The target was the prevent-host-death protein of Streptomyces acidiscabies, or possibly one domain of it: MSAVRFENHTGARTHLKELLDATDEGRVATVRQGNGRAAVVDVEQLRQHLSSAYPSKAEVVAEAGGWSVFVPGLPITADGPTFDEAVNEMVDALREYADDWQERLRLAPNHQAHWGLIQLIALSDDRQLTDWLVGAAQ

The starting design was a minibinder of 77 residues: MSEEEKKKVEEIVEIILKYAGEGDVDKIIDIIKERYDLSDKQLKYLRRAVKFIIRHGSEEMLRDLKFIVEYIIEFGN

This is the structural model for those sequences.
Amino acid sequence: MSAVRFENHTGARTHLKELLDATDEGRVATVRQGNGRAAVVDVEQLRQHLSSAYPSKAEVVAEAGGWSVFVPGLPITADGPTFDEAVNEMVDALREYADDWQERLRLAPNHQAHWGLIQLIALSDDRQLTDWLVGAAQ
Amino acid sequence: MSEEEKKKVEEIVEIILKYAGEGDVDKIIDIIKERYDLSDKQLKYLRRAVKFIIRHGSEEMLRDLKFIVEYIIEFGN
Repeated sequence: MSAVRFENHTGARTHLKELLDATDEGRVATVRQGNGRAAVVDVEQLRQHLSSAYPSKAEVVAEAGGWSVFVPGLPITADGPTFDEAVNEMVDALREYADDWQERLRLAPNHQAHWGLIQLIALSDDRQLTDWLVGAAQ
Repeated sequence: MSEEEKKKVEEIVEIILKYAGEGDVDKIIDIIKERYDLSDKQLKYLRRAVKFIIRHGSEEMLRDLKFIVEYIIEFGN
């Protein structure tokens, strides 16, 4: 499968429908951007790839009086009185972390490797993030 | 992270570990608040971490406690 290439911003803008049609067909479109290129890809295909590449390995632990959630490698935790509430708190914590990453952490040495995870969070709705957490934690 | 911030992180970790067995989240937070000027967001993150350590103390979480506190100090709002 070959990428559809646009040589400049004007070409991509003029042919936006062709660009989007290519991605709908499962192809990658590229747009020249100075000395580099930007890619346009189907959101769900990218999200599924990122989900496979970055399994959560979440630990969801039952306890007296509630549940706790921890994702190894991330500096965040969550808890709640029910399983669903604890997982929902972790979804909120993941979105807070992604926002912090975009605003200030992406250049910090101990956070630089998280780009793929941040895109996964950004591309996922709450149900998809819940599934990502629960599928690993069992 | 400055040397001053590294010492702050180490002390906060020590406070959490010292008092976690007592199970009193508010006490731990109060001790830390008296020693450091933390924002509301930093305190929110810190309370969440302390609650988790008290309830579970999972081996994975104990290994990551320093990383969690570093995140709170360096990049909490």

The site combined acidic and nonpolar surfaces. The target's strands carried V61, S68 and F70 along with the acidic E59, E63 and D79, and its helical part added E89, E96, Y97 and D100. Its loops supplied the stretch from P72 to T77, as well as R104, L105, N110 and H111. The binder laid its third helix against the strands and acidic residues, and its fourth helix against F70 and the loops.

Every structure and effect described here was predicted, and none was measured. Each design was made from the best one so far, called the baseline, and compared with it. Swaps always refer to binder residues.

The first design carried Y71P in the fourth helix. The tyrosine had rested against the target's P75, Y97 and L105 and formed a hydrogen bond to D100. When proline was tried, binding to the target dropped, per the model. The variant could not be placed reliably, so its contacts were unknown. Proline has neither an aromatic ring nor a hydroxyl, and losing both was a likely cause, perhaps compounded by local distortion of the helix.

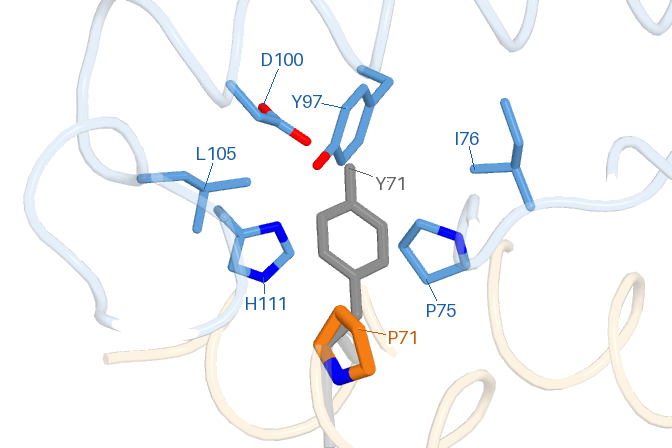
Y71P, laid onto the earlier pose, with the old side chain in gray, the new one in orange and target residues, including P75, Y97, D100 and L105, in blue. The close-ups each come from a single predicted structure, whose polar contacts are dashed; the text counts only contacts that most of the models share.

K51Y replaced a third-helix lysine that had formed a salt bridge with the target's D79. As a result of the swap, predicted affinity was neither gained nor lost. The tyrosine leaned on the target's E63 instead. Elsewhere, binder F52 reached target V69, and binder S58 and D64 made hydrogen bonds to target E59 and the G73 backbone, respectively. These additions may have offset the missing salt bridge. The swap was not kept.

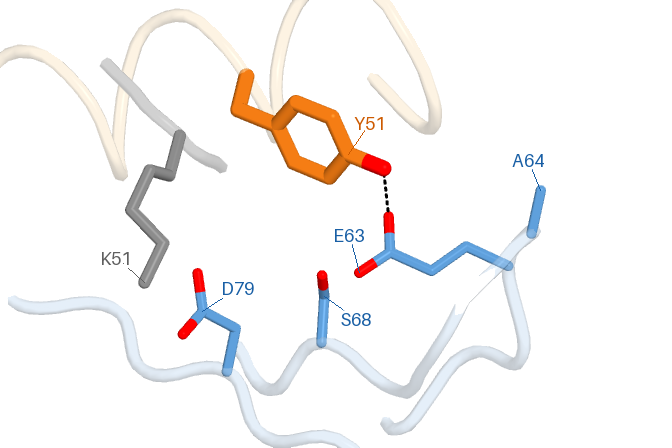
K51Y beside the target's E63, A64, S68 and D79.

A49R put a long, charged side chain where a third-helix alanine had only grazed the target's T77. For this variant, the computed strength of binding shrank, and no dependable pose emerged. Although a positive charge might seem suited to an acidic target, this position probably had too little room for arginine.

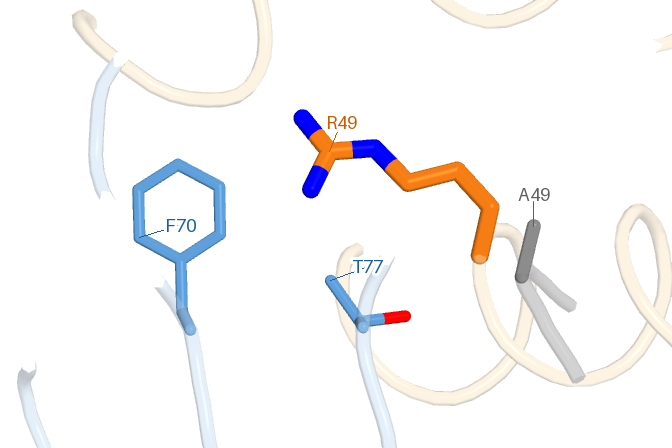
A49R with the target's F70 and T77.

F52A removed a third-helix ring that had lain across the target's S68, F70 and T77. With alanine tried there, modelled binding held steady. Only the T77 contact remained at that position, while the hydrogen bonds from binder S58 to target E59 and from binder D64 to the target's G73 backbone appeared again. Either the ring contributed less than its contacts suggested or these bonds compensated. The baseline kept its phenylalanine.

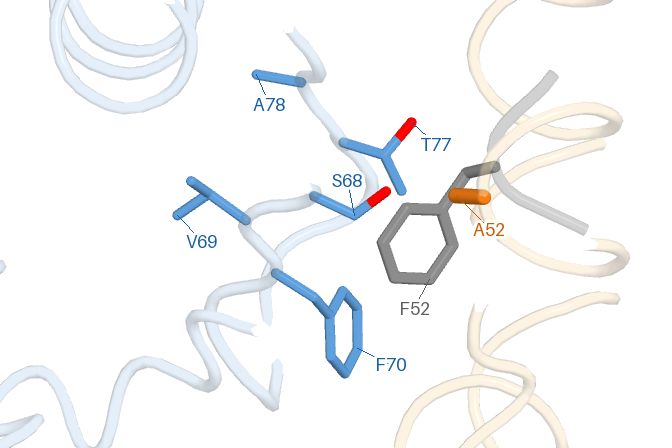
F52A facing the target's S68, V69, F70 and T77.

R55D+D64K reversed two charges. Binder R55, in the third helix, had formed a salt bridge with target E63, and binder D64, in the fourth, had sat against target F70. The pair cost the design predicted affinity and left its placement uncertain. An aspartate facing E63 would plausibly turn attraction into repulsion, but the lysine's share of the loss could not be separated out.

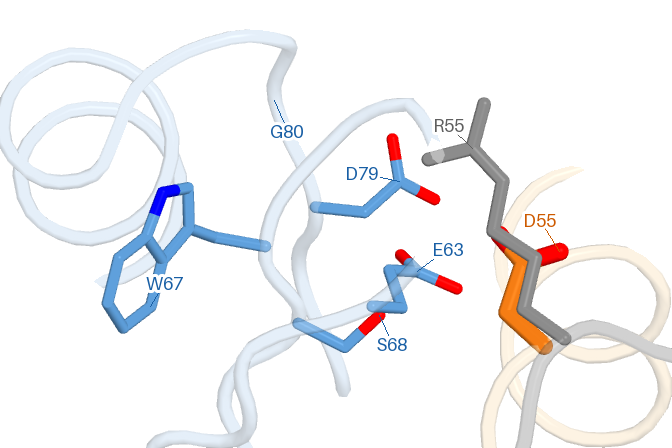
R55D, laid onto the earlier pose, near the target's E63, W67, S68 and D79.

I68Q introduced a polar amide where a fourth-helix isoleucine had touched the target's P75. For the I68Q variant, the predicted strength of binding persisted. Glutamine met P75 as well, and binder Y71 added packing against target D100. The methylene groups of glutamine apparently provided enough nonpolar surface for this contact, but the swap offered no advantage and was set aside.

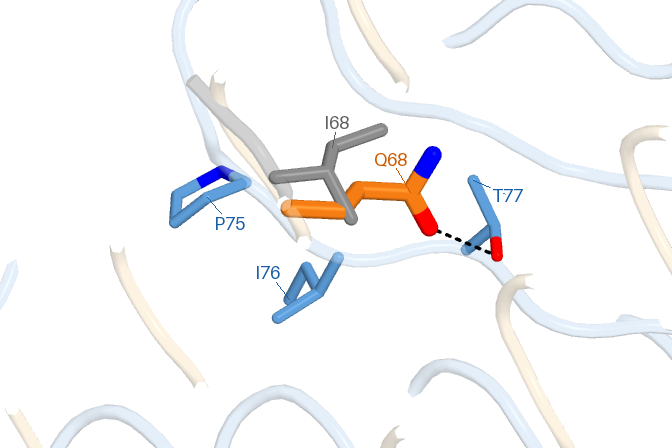
I68Q alongside the target's P75, I76 and T77.

H56W+Y71N enlarged one side chain and shortened another. Binder H56, in the loop between the contacting helices, had touched target V61 and S68 and hydrogen-bonded to the latter. Binder Y71 had engaged target P75, Y97, L105 and D100. When the pair was tried, binding fell in the model, and no trustworthy arrangement of the complex was found. Removal of the Y71 ring, shared with Y71P, was a reasonable suspect, though the bulky tryptophan could also have interfered.

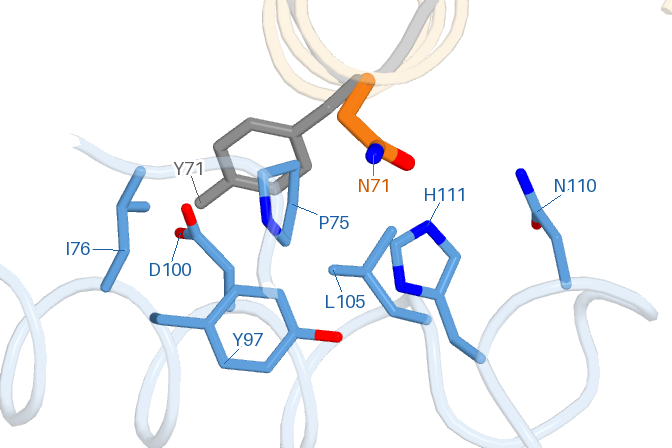
Y71N, laid onto the earlier pose, among the target's P75, Y97, D100 and L105.

F52T+H56K replaced two binder rings over the strands, where F52 had covered target S68, F70 and T77 and H56 had met target V61 and S68. The swaps brought neither gain nor loss in expected affinity. Threonine retained only T77, lysine formed a salt bridge with target E59, and binder E74 gained a backbone hydrogen bond with target R104. This region seemed able to trade packing for charge pairing. The starting design remained the baseline.

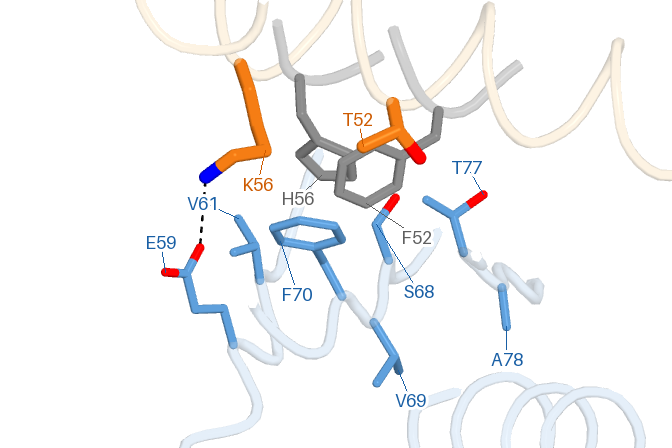
F52T+H56K with the target's E59, V61, S68, F70 and T77.

E60A+F67Y altered the fourth helix. Binder E60 had touched target P72 while lying close to the like-charged E59, and binder F67 had nestled among target L74, P75, N110 and H111. For this variant, the predicted strength of binding grew, and it became the baseline.

Alanine preserved the P72 contact without the negative charge. Tyrosine kept the ring's packing, extended it to target G73, and formed hydrogen bonds to the target's N110 backbone, H111 and H114. Binder F52, S58 and D64 also picked up the contacts seen with K51Y. Relief of repulsion and a hydroxyl placed among polar partners both probably helped, although neither swap was tested alone.

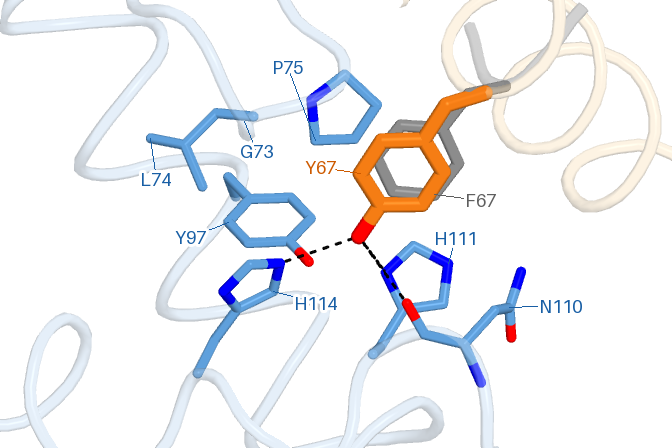
F67Y amid the target's G73, L74, P75, N110, H111 and H114.

S58K+Y67I changed the binder's loop serine, which had bonded to target E59, and the tyrosine that had reached from target G73, L74 and P75 across to N110, H111 and H114. With these swaps tried, binding dropped sharply, per the model, and the binder had no well-defined position. A short, branched isoleucine could neither span that space as a ring did nor supply a hydroxyl. That was a likely explanation, though the lysine may have added to the loss.

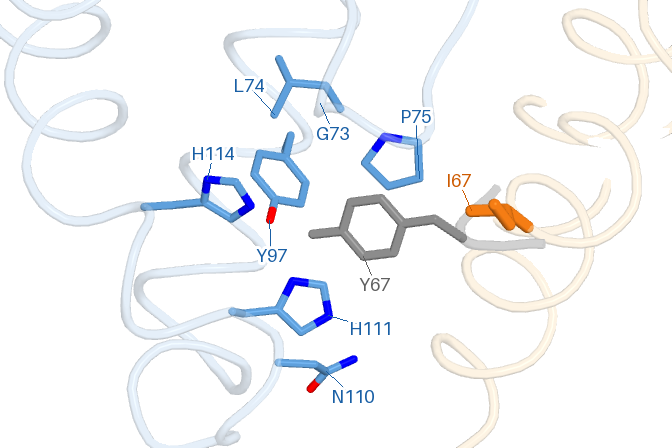
Y67I with the target's L74, P75, N110, H111 and H114.

S58D+Y67F addressed the same serine and tyrosine, with their bonds to target E59 and to target N110, H111 and H114. As a result of these swaps, computed affinity was lost. Phenylalanine still lay against target L74, P75 and H111 but made no hydrogen bonds, and aspartate found no lasting partner. Contacts also shifted elsewhere, with binder K44 and R48 pairing with target E96 and binder A60 leaving target P72. The result was consistent with a useful hydroxyl at position 67, but also with a penalty for placing an acid near E59.

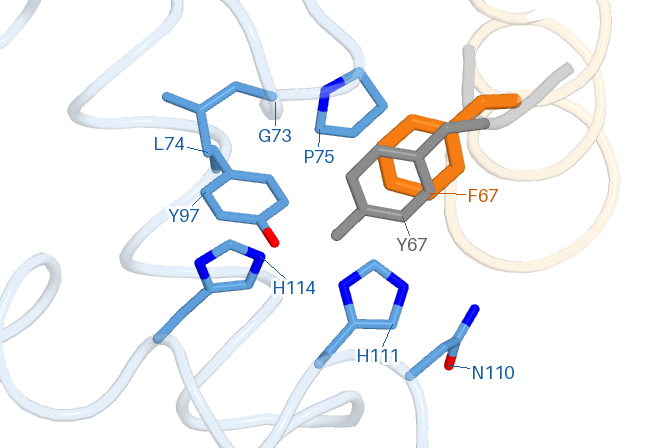
Y67F beside the target's L74, P75, N110, H111 and H114.

A49E+F75S involved two lightly engaged binder residues. In this baseline, A49 only brushed target T77, and F75, late in the fourth helix, only brushed target D100 and R104. For the variant, the modelled strength of binding shrank. Both new side chains stayed marginal, but the salt bridges from binder R48 to target E89 and from binder R55 to target E63 disappeared. Added bulk and negative charge at position 49 may have nudged the third helix, though a contribution from F75S could not be excluded.

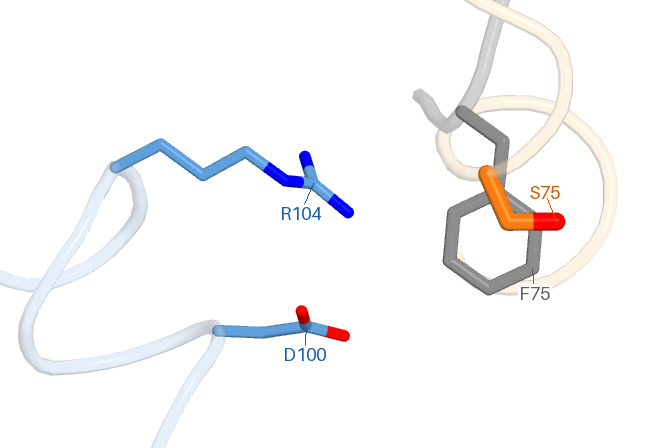
F75S near the target's D100 and R104.

H56I exchanged the binder's loop histidine, which by then touched only target V61. When isoleucine was tried, predicted binding held level. It contacted target V61 and S68, and binder K41 and K44 formed salt bridges with target D100 and E96, respectively. Meanwhile, binder F52, S58 and A60 lost their contacts with target V69, E59 and P72. The gains and losses appeared to cancel, and histidine stayed in the baseline.

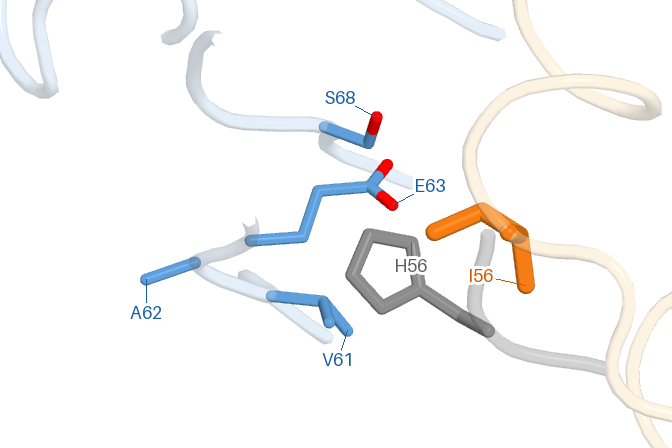
H56I against the target's V61, A62, E63 and S68.

F52R+E74K added positive charge to both contacting helices. Binder F52 had covered target S68, V69 and F70, while binder E74 had made a backbone hydrogen bond with target R104 and further bonds to N110 and H111. Predicted affinity was lost as a result. Arginine lay against target F70 and T77, lysine scarcely reached R104, and binder S58, A60 and D64 lost contacts. Since position 52 had accepted small residues, a lysine near the positive R104 was a plausible cause, but a large cation on F70 might also have been unfavorable.

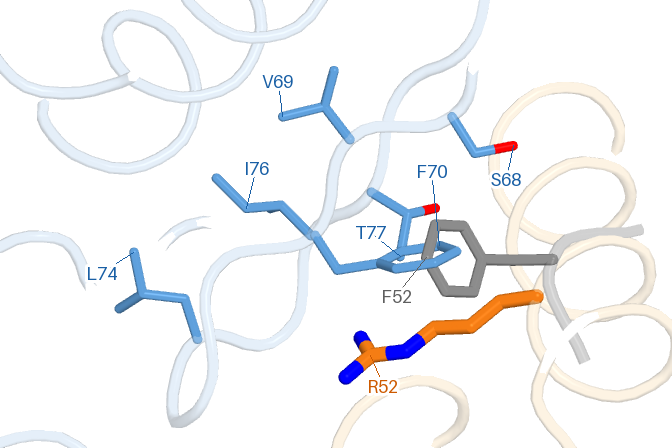
F52R over the target's S68, V69, F70 and T77.

R55Q+E70K replaced the binder arginine paired with target E63 and a fourth-helix glutamate at the fringe of target N110. For this variant, the expected strength of binding diminished. Glutamine stayed against E63 without a salt bridge, lysine remained at the fringe of N110, and binder F75 settled against target D100. The missing charge pair was the simplest explanation, though the design did not isolate it.

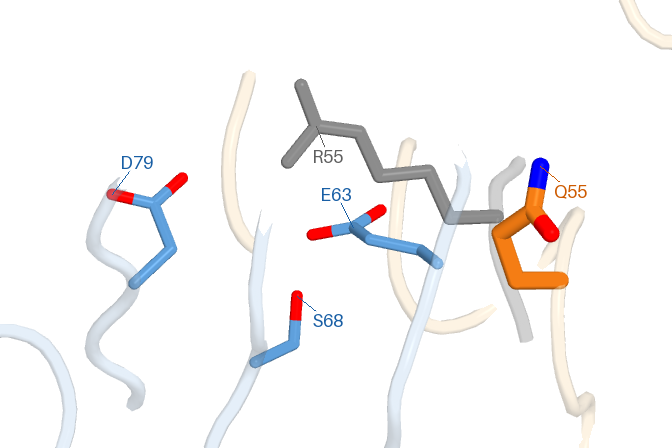
R55Q with the target's E63, S68 and D79.

M61I changed a fourth-helix methionine that had rested on the target's F70 and T77. With isoleucine tried, binding rose, per the model, and the swap joined the baseline. The new side chain touched only F70 and no contacts were added elsewhere, so the contacts did not explain the gain. One possibility was that the less flexible isoleucine gave up less freedom on meeting the ring.

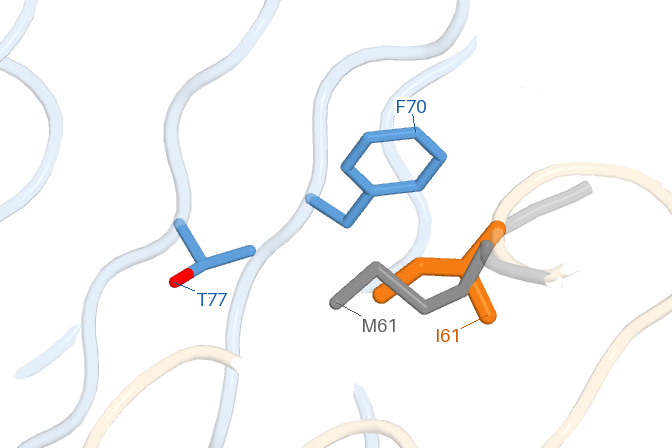
M61I next to the target's F70 and T77.

E74R changed only the binder glutamate that had hydrogen-bonded with target R104, N110 and H111. The swap led to a loss of computed affinity. Arginine made just glancing contact with R104, and new packing between binder Y45 and target E96 did not make up the difference. Together with the earlier design containing E74K, this suggested that a positive side chain was poorly suited to the neighborhood of R104, whether through repulsion or through the forfeited hydrogen bonds.

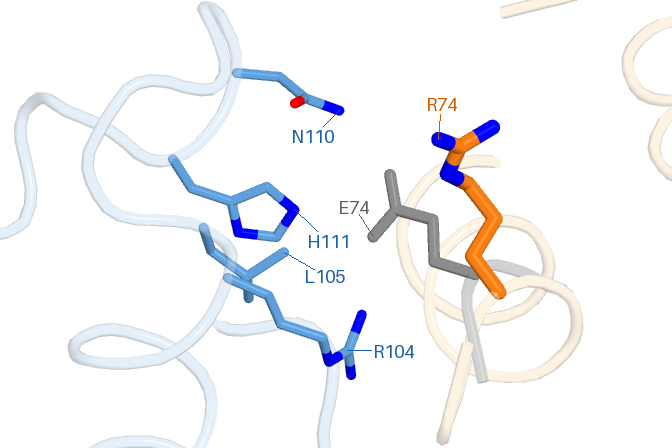
E74R near the target's R104, L105, N110 and H111.

R48S+K66P replaced a third-helix arginine that had formed a salt bridge with target E89 and a fourth-helix lysine with no stable target contact. For this variant, the predicted strength of binding grew greatly, and both swaps were carried forward.

Serine formed hydrogen bonds to the backbone of target T77 and A78 and to the side chains of T77 and D79. Binder K51 added packing against D79, while binder Y71 lost target H111 and binder E74 lost its bonds to target N110 and H111. A small hydroxyl-bearing residue probably let the third helix fit closely against the strand. Proline made no lasting contact, but it could have altered the shape of the fourth helix, so the credit could not go to serine alone.

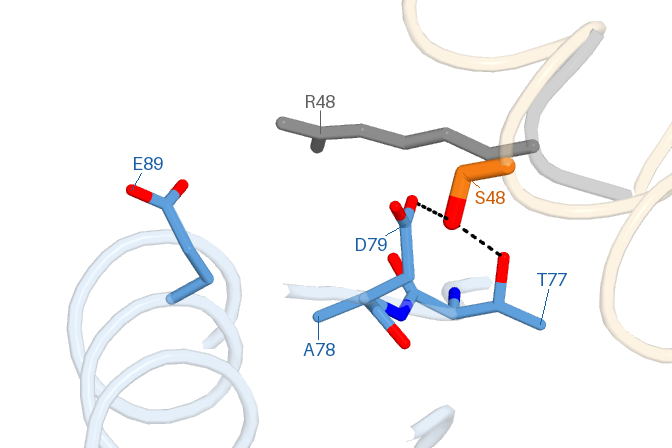
R48S with the target's T77, A78, D79 and E89.

S48P+R63K exchanged that serine, bonded to target T77, A78 and D79, and a fourth-helix arginine that had skimmed target P72 and G73. When the pair was tried, modelled binding dropped. Proline lay against the same residues as serine without hydrogen-bonding to them, lysine had no consistent partner, and binder R55 lost a bond to the backbone of target W67. Compact size alone seemed insufficient at position 48, although backbone strain or R63K may also have mattered.

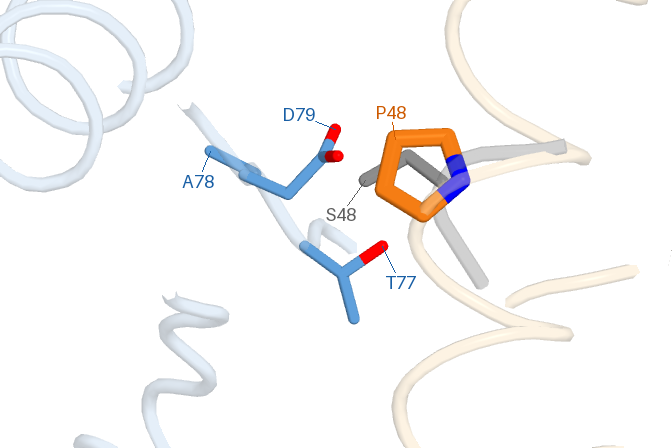
S48P alongside the target's T77, A78 and D79.

The best design overall carried R48S+E60A+M61I+K66P+F67Y, had a confidently modelled interface, and was predicted to bind far better than the start.

Its sequence was: MSEEEKKKVEEIVEIILKYAGEGDVDKIIDIIKERYDLSDKQLKYLRSAVKFIIRHGSEAILRDLPYIVEYIIEFGN

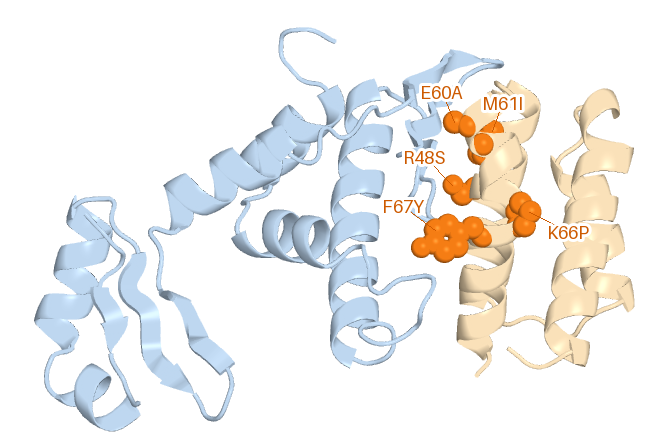
The whole final complex, with the target in pale blue, the binder in pale orange and the side chains that differ from the start as orange spheres.

On the target's loops, the predictions favored tyrosines at binder positions 67 and 71, each combining a ring for packing with a hydroxyl for hydrogen bonding. Y67 joined the target's L74 and P75 to its N110, H111 and H114, while Y71 sat among target P75, I76, Y97 and L105 and bonded to D100. Earlier in the same helix, the preferred residues were an isoleucine at 61 against target F70 and a small, uncharged residue at 60 beside target P72.

Along the strands, the predictions favored a serine at binder position 48 to bond with target T77, A78 and D79, a small residue at 49, an arginine at 55 near target E63 and S68, and a serine at 58 facing target E59. Several of these preferences, like those at 60 and 67, rested on paired swaps and were correspondingly less certain. Binder positions 51, 52, 56 and 68 were more permissive, each accepting a quite different side chain with little predicted change.

The changes to avoid, by the same predictions, were removing the ring at binder position 67 or 71, placing long charged residues at 49, giving up the hydrogen bonds at 48, and setting like charges together, whether acids near the target's E59 and E63 or a basic residue at binder position 74 near the target's R104.